# Substitutions in an antibody Fv against a ribosomal subunit interface protein

The target was a ribosomal subunit interface protein from Bacteroidota, possibly just one domain of it. The site lay mainly on its β-strands, where acidic, basic and aromatic side chains mingled, and extended onto a helix bearing several lysines.

Target sequence: MKVNIQSVGFTAQSRLLEFVEQKVGKLQKFEDRIEGAEVYLKLESGQEERKVAEIKLLVSGEDLFASKQANSFEEATDGATEALRRQLLKRKGKLND

Starting antibody Fv: VH: DVQLQESGPSLVKPSQTLSLTCSVTGDSSTISMWSWIRKFPGNRLEYMGYVFDDGYATYNPSLKSRISITRDTSKNQYYLDLNSVTTEDTATYYCANGSLRYWGQGTLVTVSA VL: DIVLTQSPATLSVTPGNSVSLSCRASQSIGTELHWYQQKSHESPRLLIKYASKRVSGIPSRFRGRGRGTRFRLSINSVETEDFGMYFCQQSKIMLPTFGGGTKLEIK

This is the structural model for those sequences.
């Protein structure tokens, strides 16, 4: 699965990019029709939980989206990825009905 | 399938706040991002902004000081507030999902004294 | 911000003939370009997603192609129900943006 990462308001270090690619890439074990992912890492102004991960999964039937705000991009990516995992499982359950 | 429907006033006076509701029915369990779009006279489309079910929203910079997009996921309703309207805000307003696959029917809002 | 430029602004065609509509992006968007049809008094209808993937229920006379910055929508043997507005939309960079549209009208 191809994972494209865009950072807004900061320059992401390679260690972060590698974490995001690996974490998001694992979603493919839940759905083989994922064509790719777009990840938007955003640094918002504010006090707390200002690091945002917005993730779009490119799936042939319907694009799936999730976001999470957190104190680190790694935590935000984990949360958004978990939300997408749940959506993929719900989608798969409907297709098997 | 999912169905979206906009509701709210069709006429708003200048300087007031335009408030619209998007009501979602059908199966939205795999949709977590919702959009507002408007079409001006002359067929120009403008993407206004979006909100995720967790409440995180992003707005078009041209509207940023006047726009608020919120949600009540327990009611499957999504809200647009546009403050300090002028006649230039006259448009047909649509709600849609994040991928812009599913659209409401649209509601014409006229801003006039 | 990604600007999408559609041409021509208006395209006049006799039913039965074929047409091609253009959308150009100000920077590369890969294949993240989508085509919509909008008829009078209707909501936009998604025709083609990801440059070339026809949505279920869309007639095969509609075909999309392109990648990078140059995209085209072809309509083979235009039918009377095809007249209306056509918009391109990019999803590479949030927020999504739309082209200015091409009006397809009867000649």
């Amino acid at each position: 699965m191809k994972v494209n990462i865009q950072s807004v308001g900061f320059t992401a270090q390679s260690r972060l990019l590698e974490f995001v690619e690996q974490k998001v890439g694992k979603l493919q074990k839940f759905e083989d029709r994922i064509e790719g992912a777009e990840v938007y890492l955003k640094l918002e102004s504010g006090q707390e939980e200002r690091k945002v991960a917005e993730i779009k999964l490119l799936v042939s039937g319907e694009d799936l989206f999730a976001s999470k705000q957190a104190n680190s991009f790694e935590e935000a990516t984990d949360g958004a990825t978990e939300a997408l995992r749940r959506q993929l499982l719900k989608r798969k359950g409907k297709l098997n009905d | 399938d999912v169905q979206l429907q906009e509701s709210g006033p069709s006429l708003v006076k200048p300087s007031q706040t335009l408030s619209l509701t998007c009501s979602v029915t059908g199966d939205s369990s795999t949709i977590s991002m919702w959009s507002w779009i408007r079409k001006f006279p002359g067929n120009r489309l403008e993407y206004m902004g979006y909100v995720f079910d967790d409440g995180y929203a992003t707005y078009n910079p041209s509207l940023k000081s006047r726009i608020s997009i919120t949600r009540d996921t327990s009611k499957n309703q999504y809200y647009l507030d546009l403050n300090s309207v002028t006649t230039e805000d006259t448009a047909t307003y649509y709600c849609a999902n994040g991928s812009l696959r599913y659209w409401g029917q649209g509601t014409l809002v006229t801003v006039s004294a | 911000d990604i600007v999408l430029t559609q041409s021509p602004a208006t395209l006049s065609v006799t039913p039965g003939n074929s047409v091609s509509l253009s959308c150009r992006a100000s920077q590369s968007i890969g294949t993240e370009l989508h085509w919509y049809q909008q008829k009078s008094h209707e909501s936009p209808r998604l025709l083609i997603k990801y440059a070339s993937k026809r949505v279920s229920g869309i007639p095969s006379r509609f075909r999309g192609r392109g990648r990078g910055t140059r995209f085209r929508l072809s309509i083979n043997s235009v039918e009377t129900e095809d007249f209306g507005m056509y918009f391109c939309q990019q999803s590479k960079i949030m927020l999504p943006t739309f082209g200015g549209g091409t009006k397809l009208e009867i000649k």

Structures and outcomes alike were computed, not measured, with each substitution's effect inferred from the modelled interface. Binder residues are marked HC (heavy chain) or LC (light chain), and unmarked residues are the target's. Numbering is sequential along each chain. Each variant was built from and compared with the baseline, the best design up to that point.

1. What HC T30G, HC S32G and HC F52L produced together was far weaker predicted binding. In CDR-H1, HC T30 had rested against K90 and R91, while HC S32 had hydrogen-bonded to Q87 and the F65 backbone. In CDR-H2, HC F52 had covered E54, F65, A66 and S67. The variant could not be placed reliably, perhaps because all three side chains had shrunk.

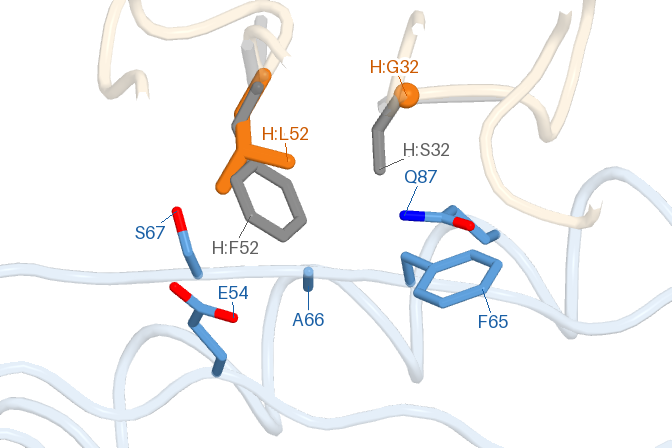
HC F52L and HC S32G, laid onto the baseline pose near E54, F65 and Q87, with old side chains gray, new ones orange and target residues blue. Here and below, any dashes link polar atoms that lie close in one sampled model; some don't hold up in repeat predictions, and the text doesn't count them.

2. It seemed that HC Y50F, HC G98A and LC K92R left predicted affinity lower. HC Y50 in CDR-H2 gave up the hydroxyl that had bonded to K42 and E54. LC K92 in CDR-L3 had paired with E38, and HC G98 in CDR-H3 had only grazed F65. The antibody adopted a different pose, with HC F50 against E74 and LC R92 near the like-charged R50. No single cause could be separated out.

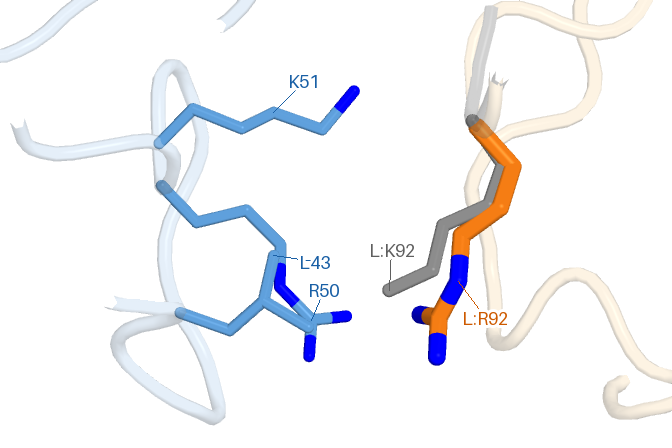
LC K92R near L43, R50 and K51, with the old binder laid onto the new pose.

3. For the modelled complex, LC E32Q was an affinity-enhancing substitution. This CDR-L1 glutamate had formed a salt bridge with K56 but sat against E38, another negative charge. The neutral amide hydrogen-bonded to both, and LC M94 gained packing on F65. Relieving the repulsion apparently outweighed losing the salt bridge. This variant became the baseline.

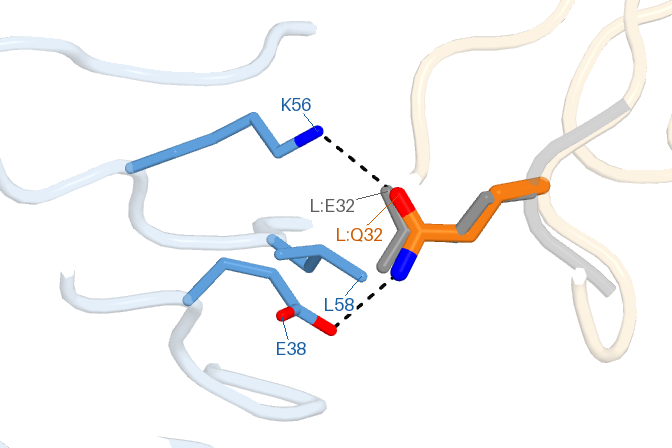
LC E32Q beside E38, K56 and L58.

4. Under HC Y102M, predicted binding was essentially unaffected. The CDR-H3 tyrosine had only brushed E62, and methionine made no lasting contact. HC R101 traded packing on E62 for a salt bridge, and HC S29 settled against K90. The position seemed peripheral, and the baseline stayed.

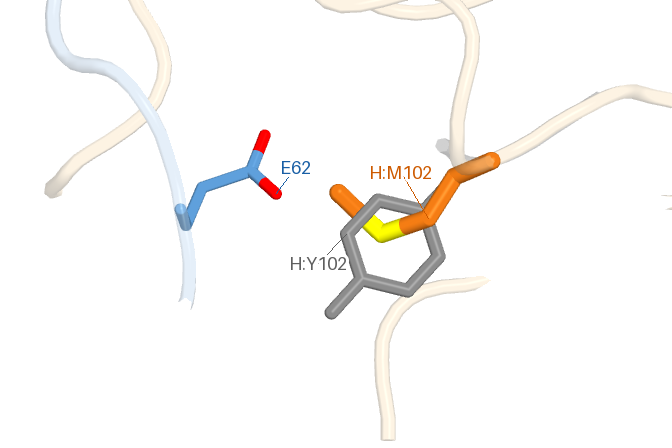
HC Y102M near E62.

5. With HC Y56W, the binder was predicted to hold the target less avidly. Tryptophan kept this CDR-H2 residue's packing on E44, V52, E54 and Q69, but hydrogen-bonded to E54 instead of E44. The bonds from HC D54 to S67 and HC T58 to K42 also disappeared, suggesting that the larger ring disturbed its neighbors.

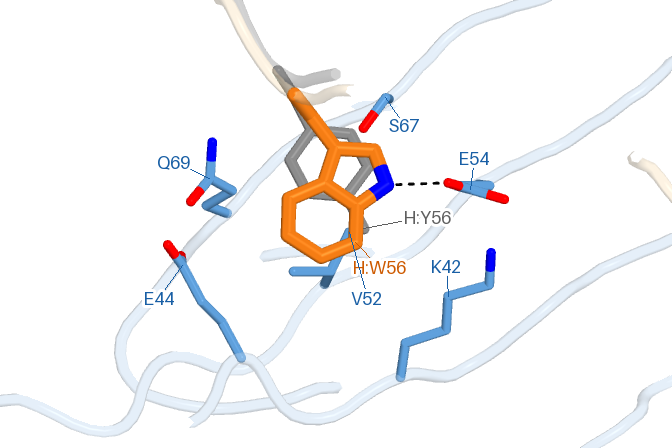
HC Y56W among K42, E44, V52, E54, S67 and Q69.

6. What HC Y56G, LC K49R, LC Y50F and LC K92R yielded was much weaker computed binding. Glycine lost the HC Y56 contacts, and LC F50 in CDR-L2 lost the tyrosine's packing on L58 and hydrogen bond to D63. The arginines changed less: framework LC R49 still bonded to the G61 backbone, and LC R92 still paired with E38, though without backbone bonds to Q6 and Y40. The two lost tyrosines were the likelier causes.

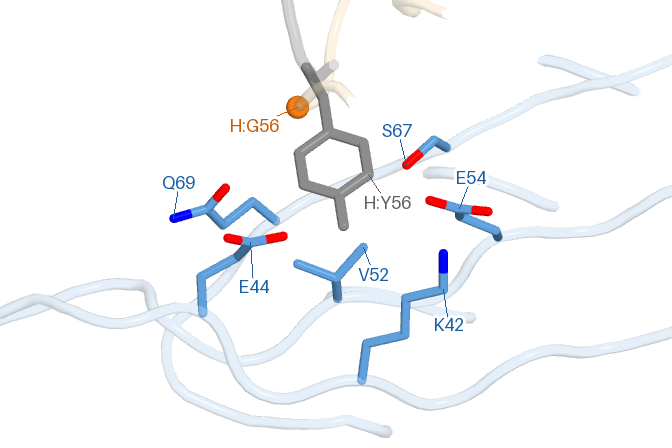
HC Y56G near E44, V52, E54 and Q69.

7. It appeared that HC F52G left predicted affinity far lower. Removing the ring that spanned E54, F65, A66 and S67 was enough to leave the model without a trustworthy pose. Because the substitution came alone, it marked this position as a likely anchor.

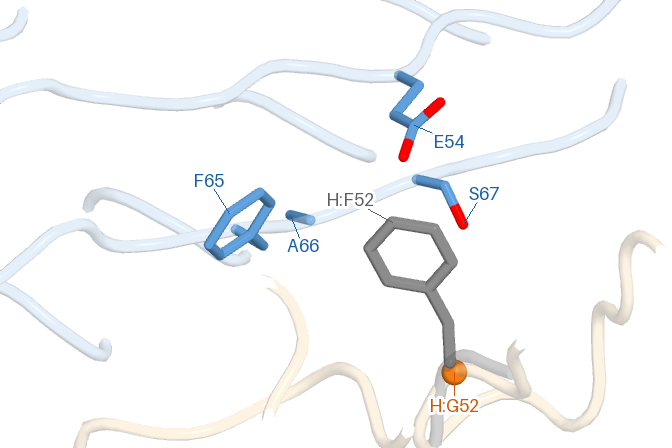
HC F52G beside E54, F65, A66 and S67.

8. In the computed complex, HC Y56S, HC S99R, HC R101S and HC Y102F were strongly affinity-reducing as a set. HC S56 offered a hydrogen bond to E54 in place of the ring's broad packing. In CDR-H3, HC R99 reached D63 and replaced serine's hydrogen bond to E62 with a salt bridge, but HC N97, HC S101 and HC F102 all lost touch with E62. The new charge pair evidently did not cover the losses.

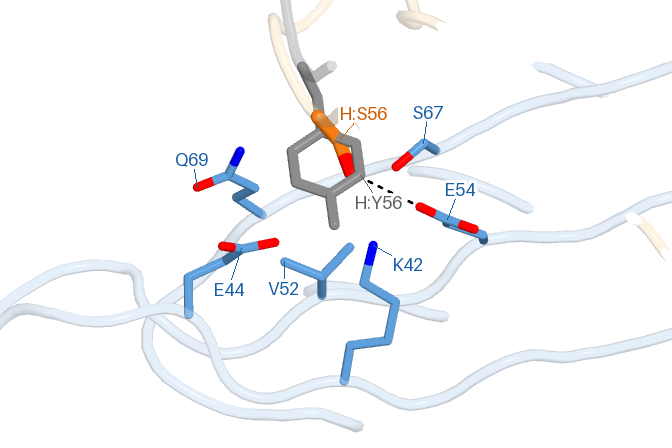
HC Y56S near E44, V52, E54 and Q69.

9. Under HC S29E, HC S99L and LC M94V, predicted binding was far worse. HC S29 had only skimmed K90 and K94, but HC S99 had bonded to E62 and packed on F65, and LC M94 had lain against Y40 and F65. Changes on either side of F65 might have spoiled the fit, though no dependable pose emerged to test this.

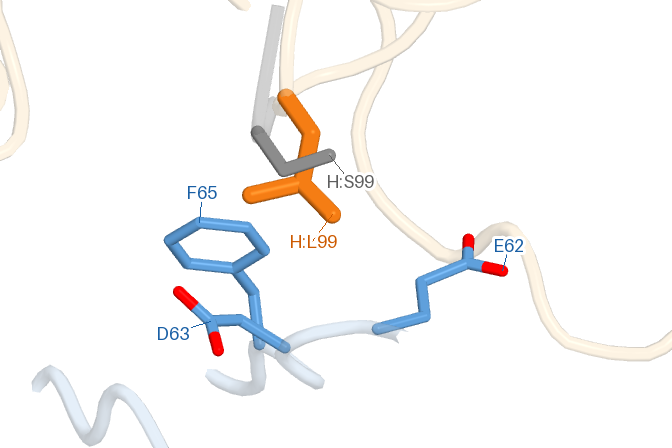
HC S99L near E62, D63 and F65.

10. With HC S99I, the binder was expected to bind far less avidly. Isoleucine packed on E62, D63 and F65 but could not hydrogen-bond to E62, and HC N97 and HC R101 lost their contacts with that glutamate too. Since the leucine and arginine variants had also fared badly, bulk here probably crowded CDR-H3 against the target.

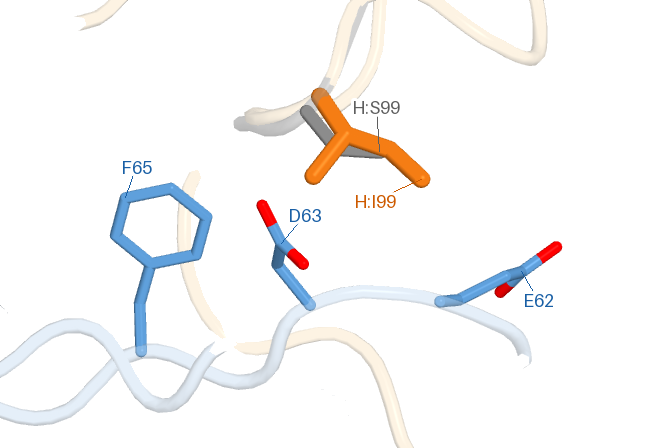
HC S99I against E62, D63 and F65.

11. What HC F52Y, HC D53N and HC T58S produced was tighter predicted binding. HC Y52 kept the ring's packing and added a hydrogen bond to E54. HC S58 bonded to K42 as threonine had, and HC 53 made no steady contact in either form. The added hydroxyl was a plausible explanation, although it was not tested alone. All three CDR-H2 substitutions entered the baseline.

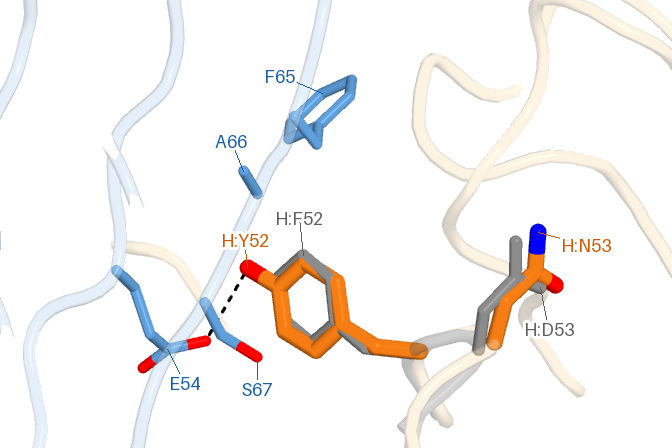
HC F52Y and HC D53N near E54, F65, A66 and S67.

12. It seemed that HC T30R, HC S32K, HC Y50P and LC Q32R left computed affinity much lower. HC R30 brought positive charge close to R91 and K94, HC K32 lost the bond to the F65 backbone, and HC P50 gave up contact with E54. LC R32 left E38 and K56 for salt bridges with E35 and D63. Repulsion at the helix and the lost contacts probably outweighed these new pairs.

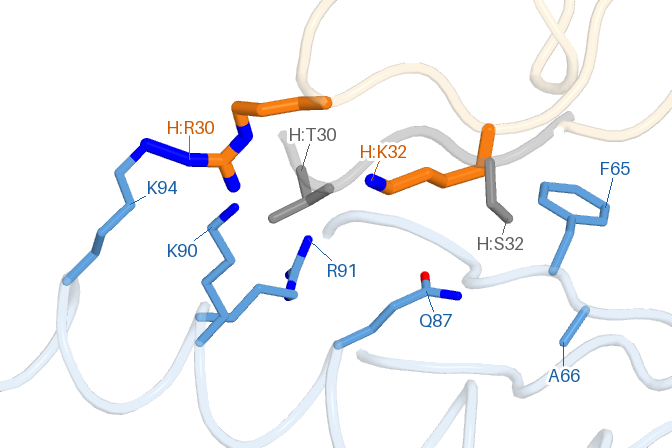
HC T30R and HC S32K near F65, Q87, R91 and K94.

13. For the predicted complex, HC S29E, HC Y56G and HC S58Q together were affinity-reducing. HC E29 turned a hydrogen bond with K94 into a salt bridge, and HC Q58 bonded to E44 instead of K42. Glycine again erased the HC Y56 contacts, the likeliest cost given that every variant replacing this tyrosine had fallen behind.

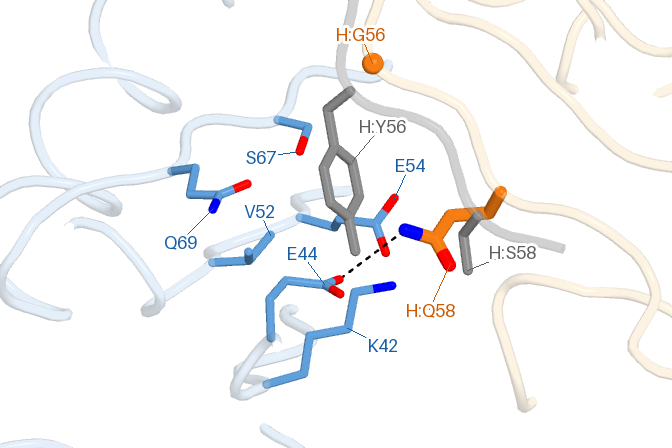
HC Y56G and HC S58Q near K42, E44, V52 and E54.

14. Under HC Y50N, HC Y52D and LC S91T, modelled binding was far worse, and no convincing pose was found. Both tyrosines had packed on and hydrogen-bonded to E54, while the backbone of LC S91 in CDR-L3 had bonded to K56. Removing two rings and placing an acid near E54 probably mattered more than threonine's extra methyl.

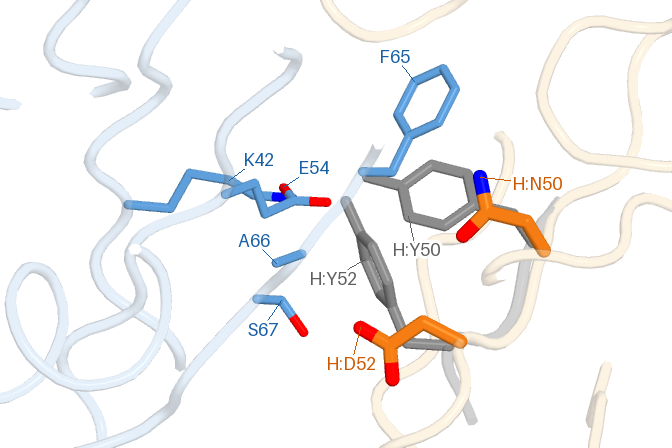
HC Y52D and HC Y50N, laid onto the baseline pose near K42, E54 and F65.

15. With HC S32N, LC T31N, LC K53R and LC I93Q, the binder was predicted to bind more avidly. HC N32 kept the bond to the F65 backbone, and LC R53 in CDR-L2 kept the salt bridge with E35. LC N31 stayed clear of the target, LC Q93 merely grazed Y40, and HC T30 lost its packing on R91. The contacts did not explain the gain. All four substitutions were carried forward.

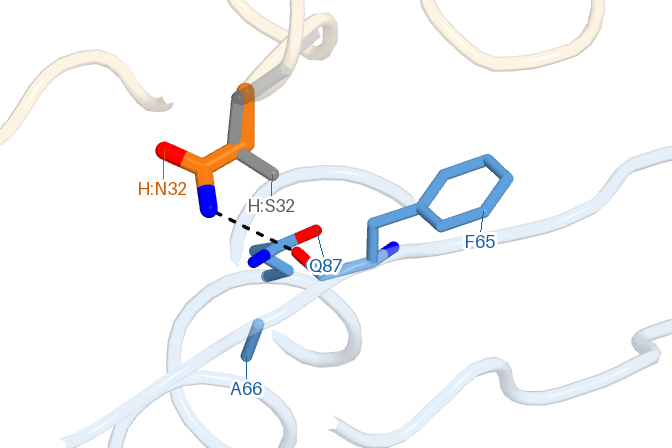
HC S32N near F65, A66 and Q87.

Variant 15 was the best design overall, with a confidently modelled interface and far better predicted binding than the start. It carried HC S32N, HC F52Y, HC D53N and HC T58S, along with LC T31N, LC E32Q, LC K53R and LC I93Q.

Final antibody Fv: VH: DVQLQESGPSLVKPSQTLSLTCSVTGDSSTINMWSWIRKFPGNRLEYMGYVYNDGYASYNPSLKSRISITRDTSKNQYYLDLNSVTTEDTATYYCANGSLRYWGQGTLVTVSA VL: DIVLTQSPATLSVTPGNSVSLSCRASQSIGNQLHWYQQKSHESPRLLIKYASRRVSGIPSRFRGRGRGTRFRLSINSVETEDFGMYFCQQSKQMLPTFGGGTKLEIK

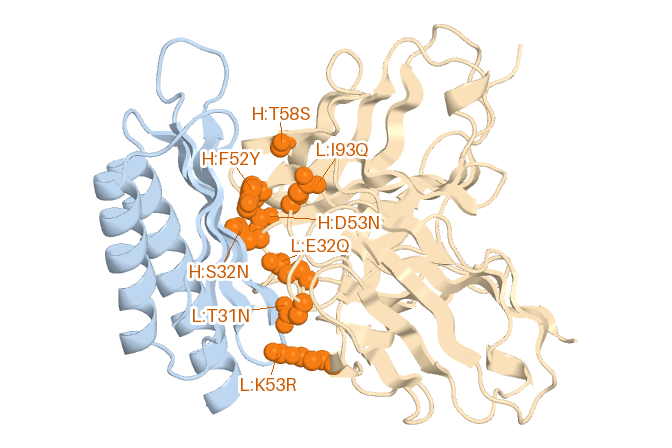
The final complex, with the target pale blue, the binder pale orange and side chains differing from the start shown as orange spheres.

Taken together, the predictions favored aromatic rings over the strands around E54: tyrosines at HC 50, HC 52 and HC 56, able both to pack and to hydrogen-bond. The evidence was firmest for a ring at HC 52 and for tyrosine at HC 56. They also favored a neutral amide at LC 32, between E38 and K56, and a small serine at HC 99, beside E62 and F65.

The best design's supporting contacts, none tested alone, included a small polar HC 32 at the F65 backbone, LC Y50 at D63, a basic LC 53 at E35, LC M94 on Y40 and F65, and HC D27 at K94. The predictions argued against stripping the CDR-H2 rings, enlarging HC 56 or HC 99, placing an acid beside E38 and, less certainly, pointing positive charge at the helix bearing R91 and K94.